Mutating a nanobody against a DUF4926 domain-containing protein

The target is a DUF4926 domain-containing protein: MEFNQYDVVKVLEIHNPEKLKGCGSGIGYSSPKIGDIGTIVEIYTDPFLGYDIECSDEQGITKWLTTFQPSEIKMELV

The starting nanobody, numbered sequentially along its chain: EVQLVESGGGLVQPGGSLRLSCAASGFTFSSHSMSWVRQAPGKGLEWVSYINRSGDHTNYADSVKGRFTISRDNSKNTLYLQMNSLRAEDTASYYCARLEPFGFRFDVWGQGTLVTVSS

Folding the sequences together gives this model.
Amino acid sequence: MEFNQYDVVKVLEIHNPEKLKGCGSGIGYSSPKIGDIGTIVEIYTDPFLGYDIECSDEQGITKWLTTFQPSEIKMELV
Amino acid sequence: EVQLVESGGGLVQPGGSLRLSCAASGFTFSSHSMSWVRQAPGKGLEWVSYINRSGDHTNYADSVKGRFTISRDNSKNTLYLQMNSLRAEDTASYYCARLEPFGFRFDVWGQGTLVTVSS
Repeated sequence: MEFNQYDVVKVLEIHNPEKLKGCGSGIGYSSPKIGDIGTIVEIYTDPFLGYDIECSDEQGITKWLTTFQPSEIKMELV
Repeated sequence: EVQLVESGGGLVQPGGSLRLSCAASGFTFSSHSMSWVRQAPGKGLEWVSYINRSGDHTNYADSVKGRFTISRDNSKNTLYLQMNSLRAEDTASYYCARLEPFGFRFDVWGQGTLVTVSS
């Protein structure tokens, strides 16, 4: 496990096209984009490794929050 | 049977407060992030607030930030929404919703509790 809860990450690649469409829970007002800076707010290890990542705007309002499995995203620590 | 049951809605004056509760049963409550979602009469669904599994991270829609507080008690399988400084535009049915982590969608909903803010 390479990342920790509350790590700040930059999104480098998104490998799940459904995450680009803005479909889902309705949390936030946009969809994930390459270059976004997000915070890991949950890490799941059972049944699979997954990260809930939240990206907020300059006012601290959530732009998006969703789960990525490692295969769905390439990201780097900021 | 997986269930979410909201309570605590009612009629309240502008500037007033209400506390909503959501009792969860039939699943491991502490394993799921949760949200409140509302629907004003004749409008679509509006996400209100999110809380992670442990309750140490929360977020809010801009329209309620600073006035509403989401919390949870995992020992009681209960989600809460404290609503302060209520306004007429907060009038809605409020739904408790369970988040599915790997589909990242709300997969279980309660029946809702009506909050009416009116003088």

Every structure and binding verdict here comes from computation, not experiment.

Problem. The nanobody's Arg53 forms a salt bridge with target Glu42, and its Phe106 rests on target Ser25 and Ile27. What do Arg53Glu and Phe106Leu do together?

Solution. They are predicted to diminish binding sharply, leaving no reliable pose. Placing a negative charge beside Glu42 is a plausible cause, though the leucine may contribute.

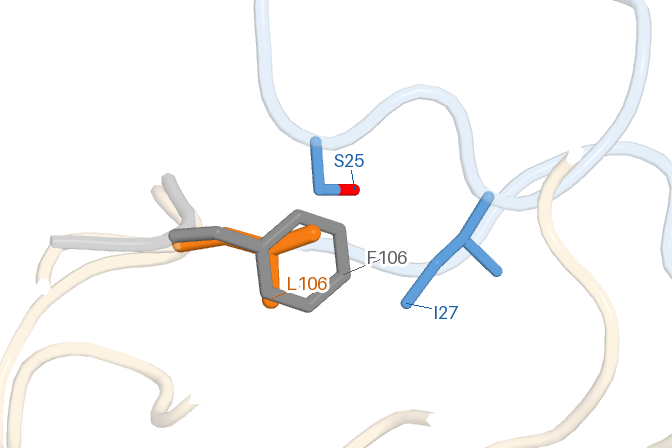
Phe106Leu overlaid on the earlier pose near target Ser25 and Ile27, with the old side chain gray, the new orange and target residues blue. These views use one predicted model apiece and draw its polar contacts as dashes; a bond that most other predictions lack is treated as absent in the text.

Problem. Tyr50 lies against target Ile27 and Leu65, Asp56 and His57 hydrogen-bond to target Tyr6 and Glu54 respectively, and Ser33 grazes the surface. How does Ser33Gly with Tyr50Leu, Asp56Thr and His57Gln fare?

Solution. This mutant is far inferior by the score and cannot be placed with confidence. Hydrophobic and polar contacts change at once, so blame cannot be assigned.

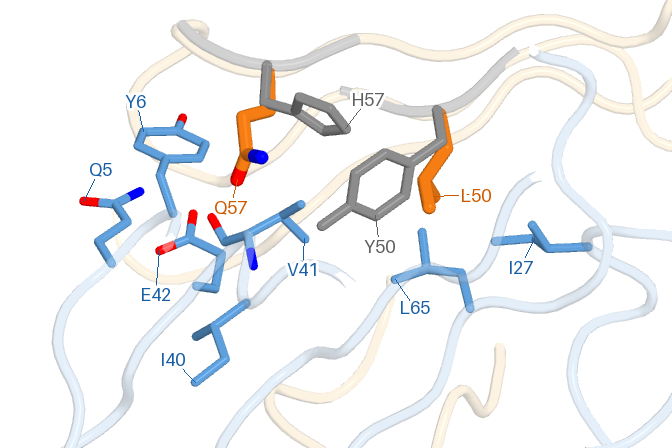
Tyr50Leu and His57Gln overlaid on the earlier pose near target Tyr6, Ile27 and Leu65.

Problem. Like Tyr50, Phe104 covers target Ile27 and Leu65, while Asn59 hydrogen-bonds to target Glu54. What follows from Tyr50Leu, Asn59Gln and Phe104Leu?

Solution. The combination is computed to be strongly unfavorable, with an uncertain pose. Leucines may cover that hydrophobic patch less fully than aromatic rings.

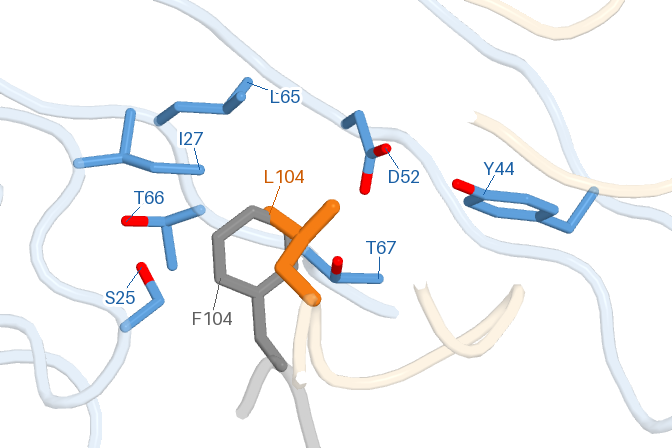
Phe104Leu with target Ile27, Leu65 and Thr67.

Problem. Ser33 sits at the edge of target Glu42 and Asp52. What if Ser33Lys is combined with Asn59His and Phe104Ser?

Solution. Binding is predicted to weaken greatly, and no dependable complex emerges. Lysine might suit the acids, but serine probably gives up much of the ring's packing.

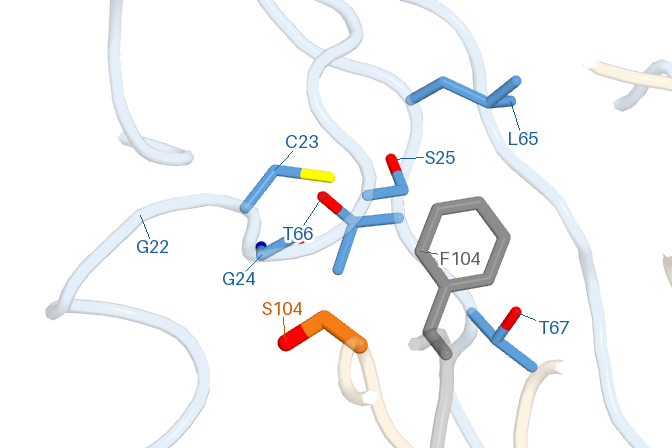
Phe104Ser with target Ser25, Leu65 and Thr66.

Problem. Pro101 touches target Tyr44, and its backbone hydrogen-bonds to target Thr67. What comes of Pro101Leu with Tyr50Val?

Solution. By the score the pair is far inferior, its placement unresolved. Valine may fall short of target Ile27, and losing proline may loosen CDR3, the third binding loop.

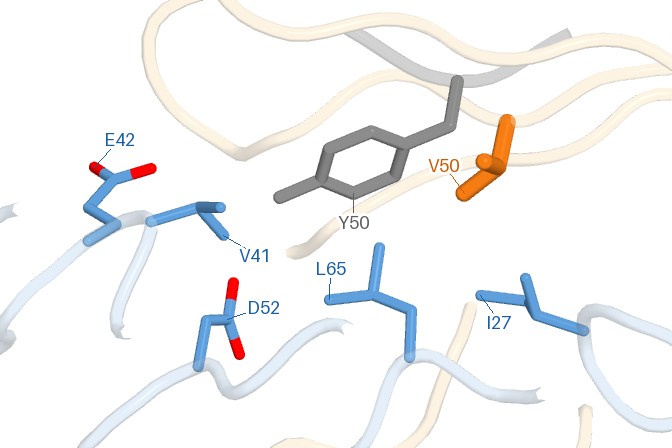
Tyr50Val with target Ile27 and Leu65.

Problem. Arg105 only brushes target Ser25. How does Arg105Tyr do alongside Tyr50Met, Asp56Gly and Phe104Leu?

Solution. A steep drop in binding is predicted, without a trustworthy pose. Both rings over target Leu65 are again gone, which could mask any effect of the other mutations.

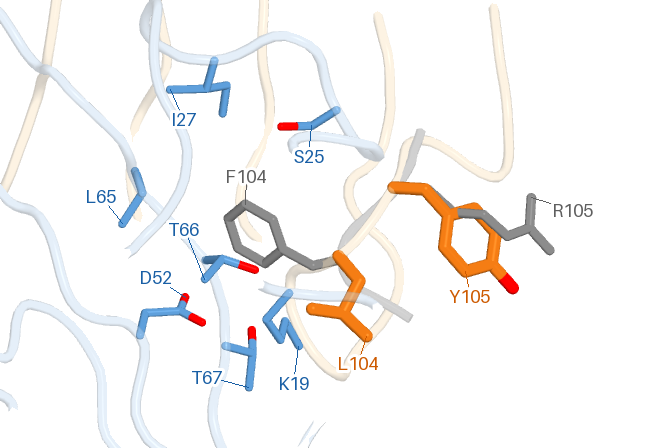
Phe104Leu and Arg105Tyr overlaid on the earlier pose near target Lys19, Ser25 and Leu65.

Problem. Phe104 also reaches target Ser25, Thr66 and Thr67, the last shared with Pro101. What happens with Pro101Thr and Phe104Tyr?

Solution. The pair is computed to be unfavorable. Thr101 keeps target Tyr44 but loses the bond to Thr67. Tyr104 leaves the hydrophobic patch for target Lys19 and Cys23, bonding backbone to backbone with Ser25. The vacated contacts may explain the loss.

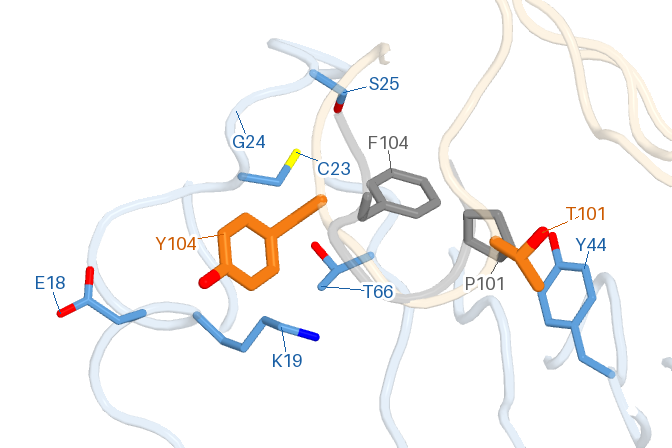
Phe104Tyr and Pro101Thr with target Lys19, Cys23, Ser25 and Tyr44.

Problem. Leu99 skims target Ser25, and Phe102 leans on target Pro47, Phe48, Leu49 and Gln69. What do Asp56Pro, Leu99Pro, Phe102Tyr and Phe104Tyr yield?

Solution. They are predicted to weaken binding severely, and no credible pose results. Proline restricts the backbone and lacks an amide hydrogen, so the new prolines may distort their loops.

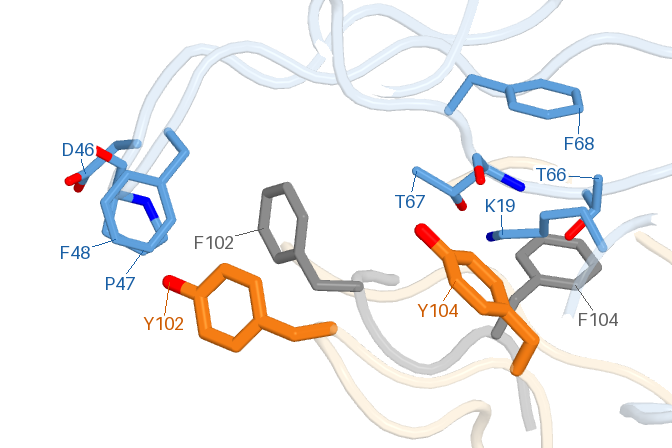
Phe104Tyr and Phe102Tyr overlaid on the earlier pose near target Lys19, Pro47 and Phe48.

Problem. Besides its salt bridge, Arg53 contacts target Tyr44 and the backbone of Ile43. How does Arg53His fare with Ser33Arg, Tyr50Leu and Pro101Leu?

Solution. The mutant is heavily unfavorable in the computation, with no settled pose. Histidine is shorter and mostly neutral, so it probably cannot replace arginine, though the other mutations are suspects too.

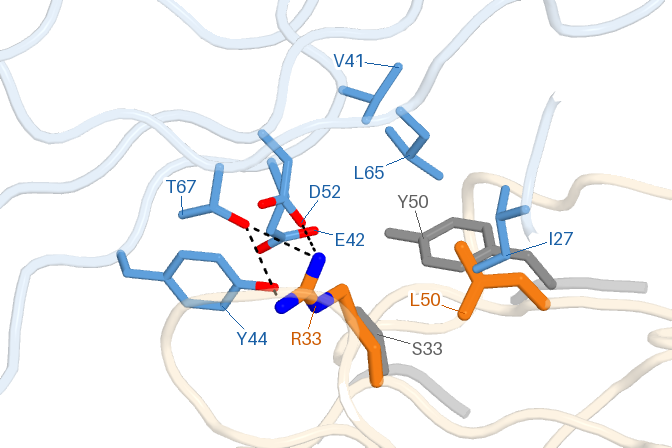
Tyr50Leu and Ser33Arg with target Ile27, Glu42, Asp52 and Leu65.

Problem. The nanobody's Asn52 hydrogen-bonds to target Glu42 and the Val41 backbone. What about Asn52Asp with Tyr50Arg and Phe104Trp?

Solution. Predicted binding diminishes greatly, and the pose is in doubt. Aspartate may repel Glu42, arginine puts charge on a hydrophobic patch, and tryptophan may be too bulky.

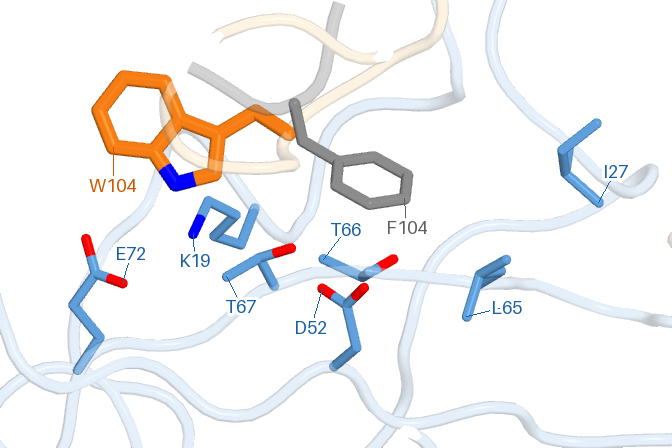
Phe104Trp with target Ile27, Leu65 and Thr67.

Problem. The starting sequence is still the working design, with Phe102 against the target loop around Phe48. What does Phe102Tyr do alone?

Solution. It is predicted to boost binding and enters the working design. The ring now meets target Tyr44, Pro47 and Phe48, and the residue hydrogen-bonds to the Phe48 backbone. The added hydroxyl likely supplies a polar anchor while the ring preserves packing.

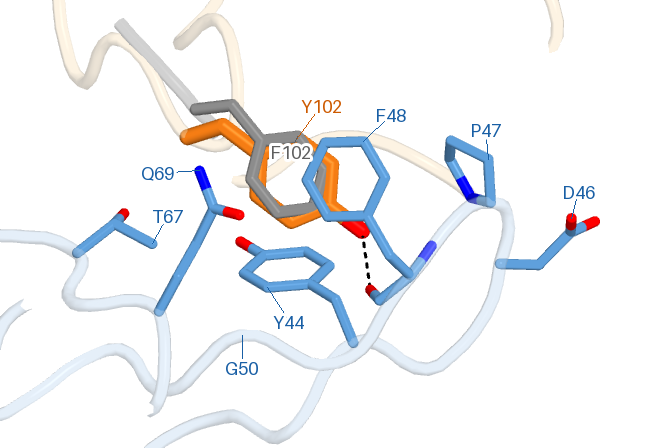
Phe102Tyr with target Tyr44, Pro47 and Phe48.

Problem. Ser33 and Leu99 make only glancing contact, Asp56 bonds to target Tyr6, and Phe104 now also touches target Asp52. What do Ser33Thr, Asp56Ser, Leu99Lys and Phe104Tyr bring?

Solution. This mutant is superior by the score, and all four mutations carry forward. Lys99 forms a salt bridge with target Asp52, lies along Leu65 and hydrogen-bonds to Thr67. Tyr104 turns toward target Lys19, Gly22 and Thr66, while Thr33 and Ser56 touch only lightly. Lysine may fill the space the ring vacates, which could explain why Phe104Tyr fares better in this company.

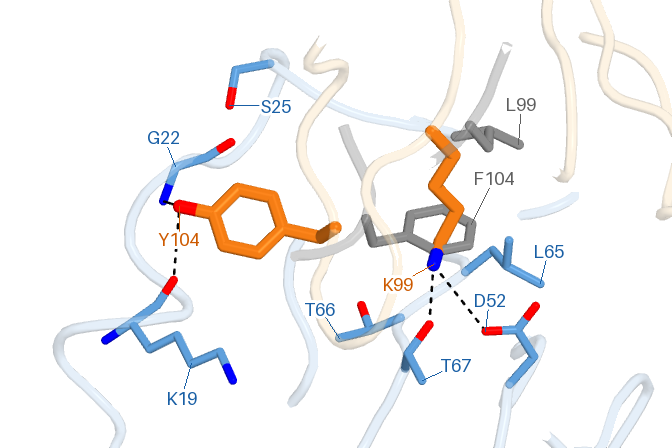
Phe104Tyr and Leu99Lys with target Lys19, Asp52, Leu65 and Thr67.

Problem. Gly103 hydrogen-bonds through its backbone to target Thr67, and Arg53 still pairs with target Glu42. What is the effect of Arg53Asn and Gly103Ala?

Solution. Together they are predicted to weaken binding greatly. Asn53 touches Glu42 without a salt bridge, and Ala103 hardly reaches Thr67. Either loss could be responsible.

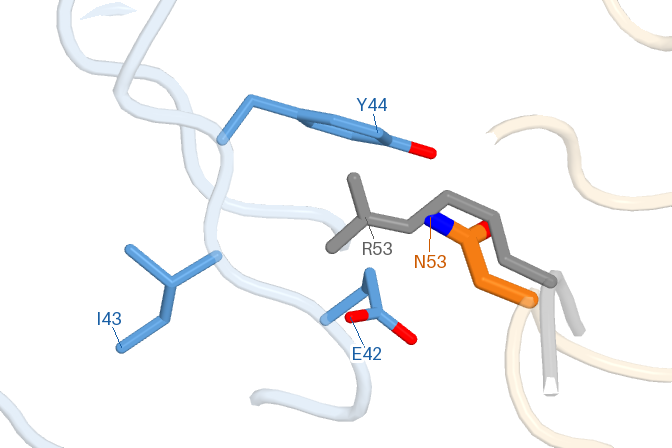
Arg53Asn with target Glu42, Ile43 and Tyr44.

Problem. With Arg53 left intact and Gly103 bonded to target Thr67, what does Gly103Asn do?

Solution. It is computed to be unfavorable. Asn103 loses those bonds and merely grazes target Lys19, while the nanobody's Trp47 and Tyr50 shed some packing. This suggests the backbone pairing with Thr67 matters.

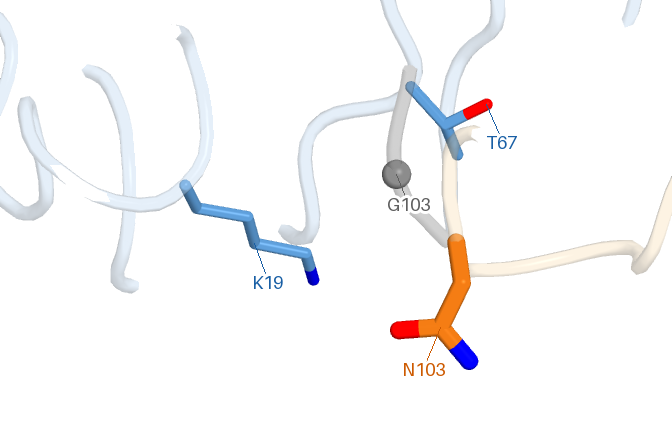
Gly103Asn with target Lys19 and Thr67.

Problem. In the working design, Asn52 now only skirts target Val41 and Glu42, Thr58 has no lasting contact, and Arg105 brushes target Lys19 and Ser25. How do Asn52Ile, Thr58Ser and Arg105Asn fare?

Solution. The trio is predicted to strengthen binding and is kept. Ile52 nestles against Val41 and Glu42, Asn105 hydrogen-bonds to Ser25, and Ser58 stays clear. Thr33 also gains a bond to Glu42, although Gly103 loses one to target Thr67. Firmer contacts replacing marginal ones probably account for the gain.

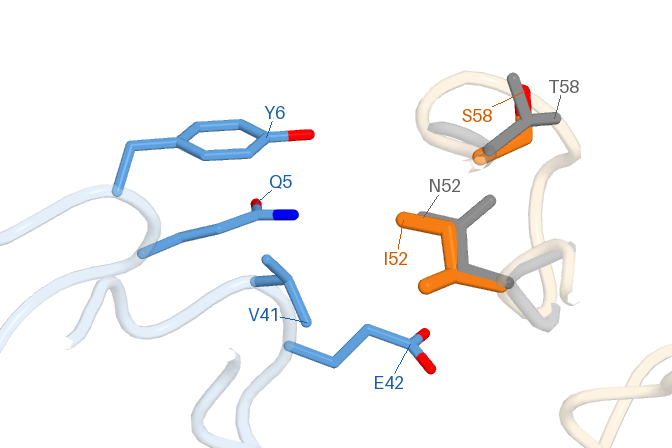
Asn52Ile and Thr58Ser with target Tyr6, Val41 and Glu42.

Problem. Ile52 sits on target Val41 and Glu42, Tyr102 bonds to the backbone of target Asp46 and Phe48, and Tyr104 lies against target Lys19, Gly22 and Thr66. What of Ile52Trp, Tyr102Val and Tyr104Lys?

Solution. The score rates this mutant far inferior. Trp52 retains only Val41, Val102 loses the hydrogen bonds, and Lys104 keeps Thr66 but trades its other contacts for a backbone bond to target Ile27. Losing both tyrosines is a likely cost, though the tryptophan may share the blame.

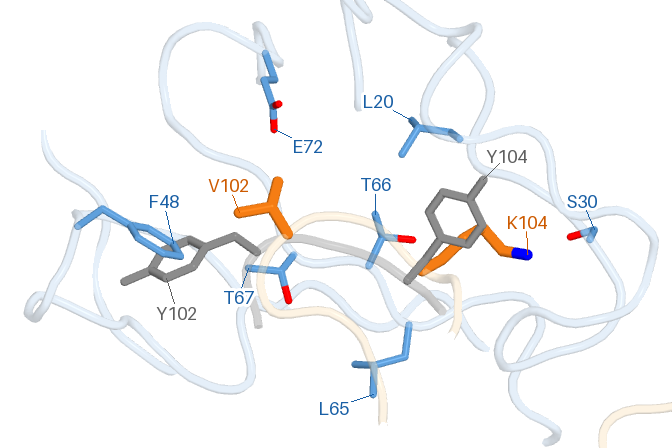
Tyr104Lys and Tyr102Val with target Phe48, Leu65 and Thr66.

Problem. Tyr50 covers target Ile27 and Leu65 and now hydrogen-bonds to Glu54, while Gly103 pairs with the target's Thr67 backbone. What do Tyr50Phe and Gly103Glu do?

Solution. They are computed to be favorable and join the working design. Phe50 gives up the hydrogen bond but keeps its packing and adds target Thr62, so the ring seems more important than the hydroxyl. Glu103 keeps the backbone pairing and regains a further bond to Thr67, while Asn105 loses its bond to target Ser25. Glycine is evidently not essential, but the contacts do not explain why glutamate holds the pairing when alanine and asparagine do not.

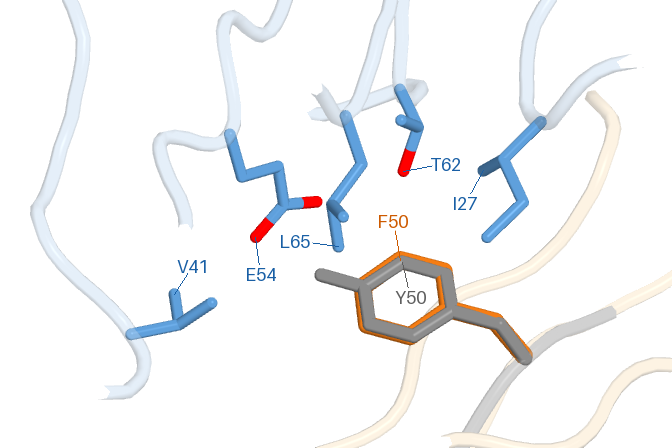
Tyr50Phe with target Ile27, Glu54, Thr62 and Leu65.

This mutant is the best overall, far superior to the start by the score and with a confidently predicted interface: EVQLVESGGGLVQPGGSLRLSCAASGFTFSSHTMSWVRQAPGKGLEWVSFIIRSGSHSNYADSVKGRFTISRDNSKNTLYLQMNSLRAEDTASYYCARKEPYEYNFDVWGQGTLVTVSS

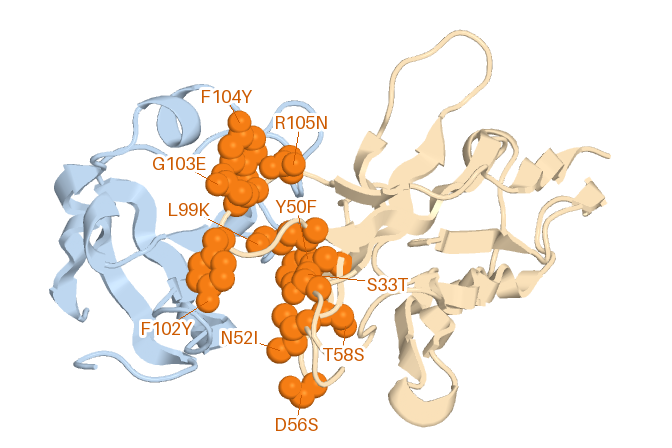
The final complex, with the target pale blue, the nanobody pale orange and side chains that differ from the start as orange spheres.

What, then, does this target want? The predictions favor an aromatic ring at nanobody position 50 over target Ile27 and Leu65, with Trp47 and Phe106 also covering Ile27. They favor positive side chains facing the target's acids, Arg53 at Glu42 and Lys99 at Asp52, and hydrogen bonds from His57 and Asn59 to target Glu54. Isoleucine at position 52 suits target Val41.

In CDR3, the predictions favor Tyr102 against the target's Phe48 loop, the only gain traced to a single mutation. They also favor a residue at 103 that preserves backbone pairing with target Thr67, and tyrosine at 104 in the company of Lys99.

They disfavor Asn103 and, less certainly because these changes come only in combinations, replacing Arg53 or Pro101, adding prolines to the loops, placing acids beside target Glu42, and removing the rings at 50, 102 or 104.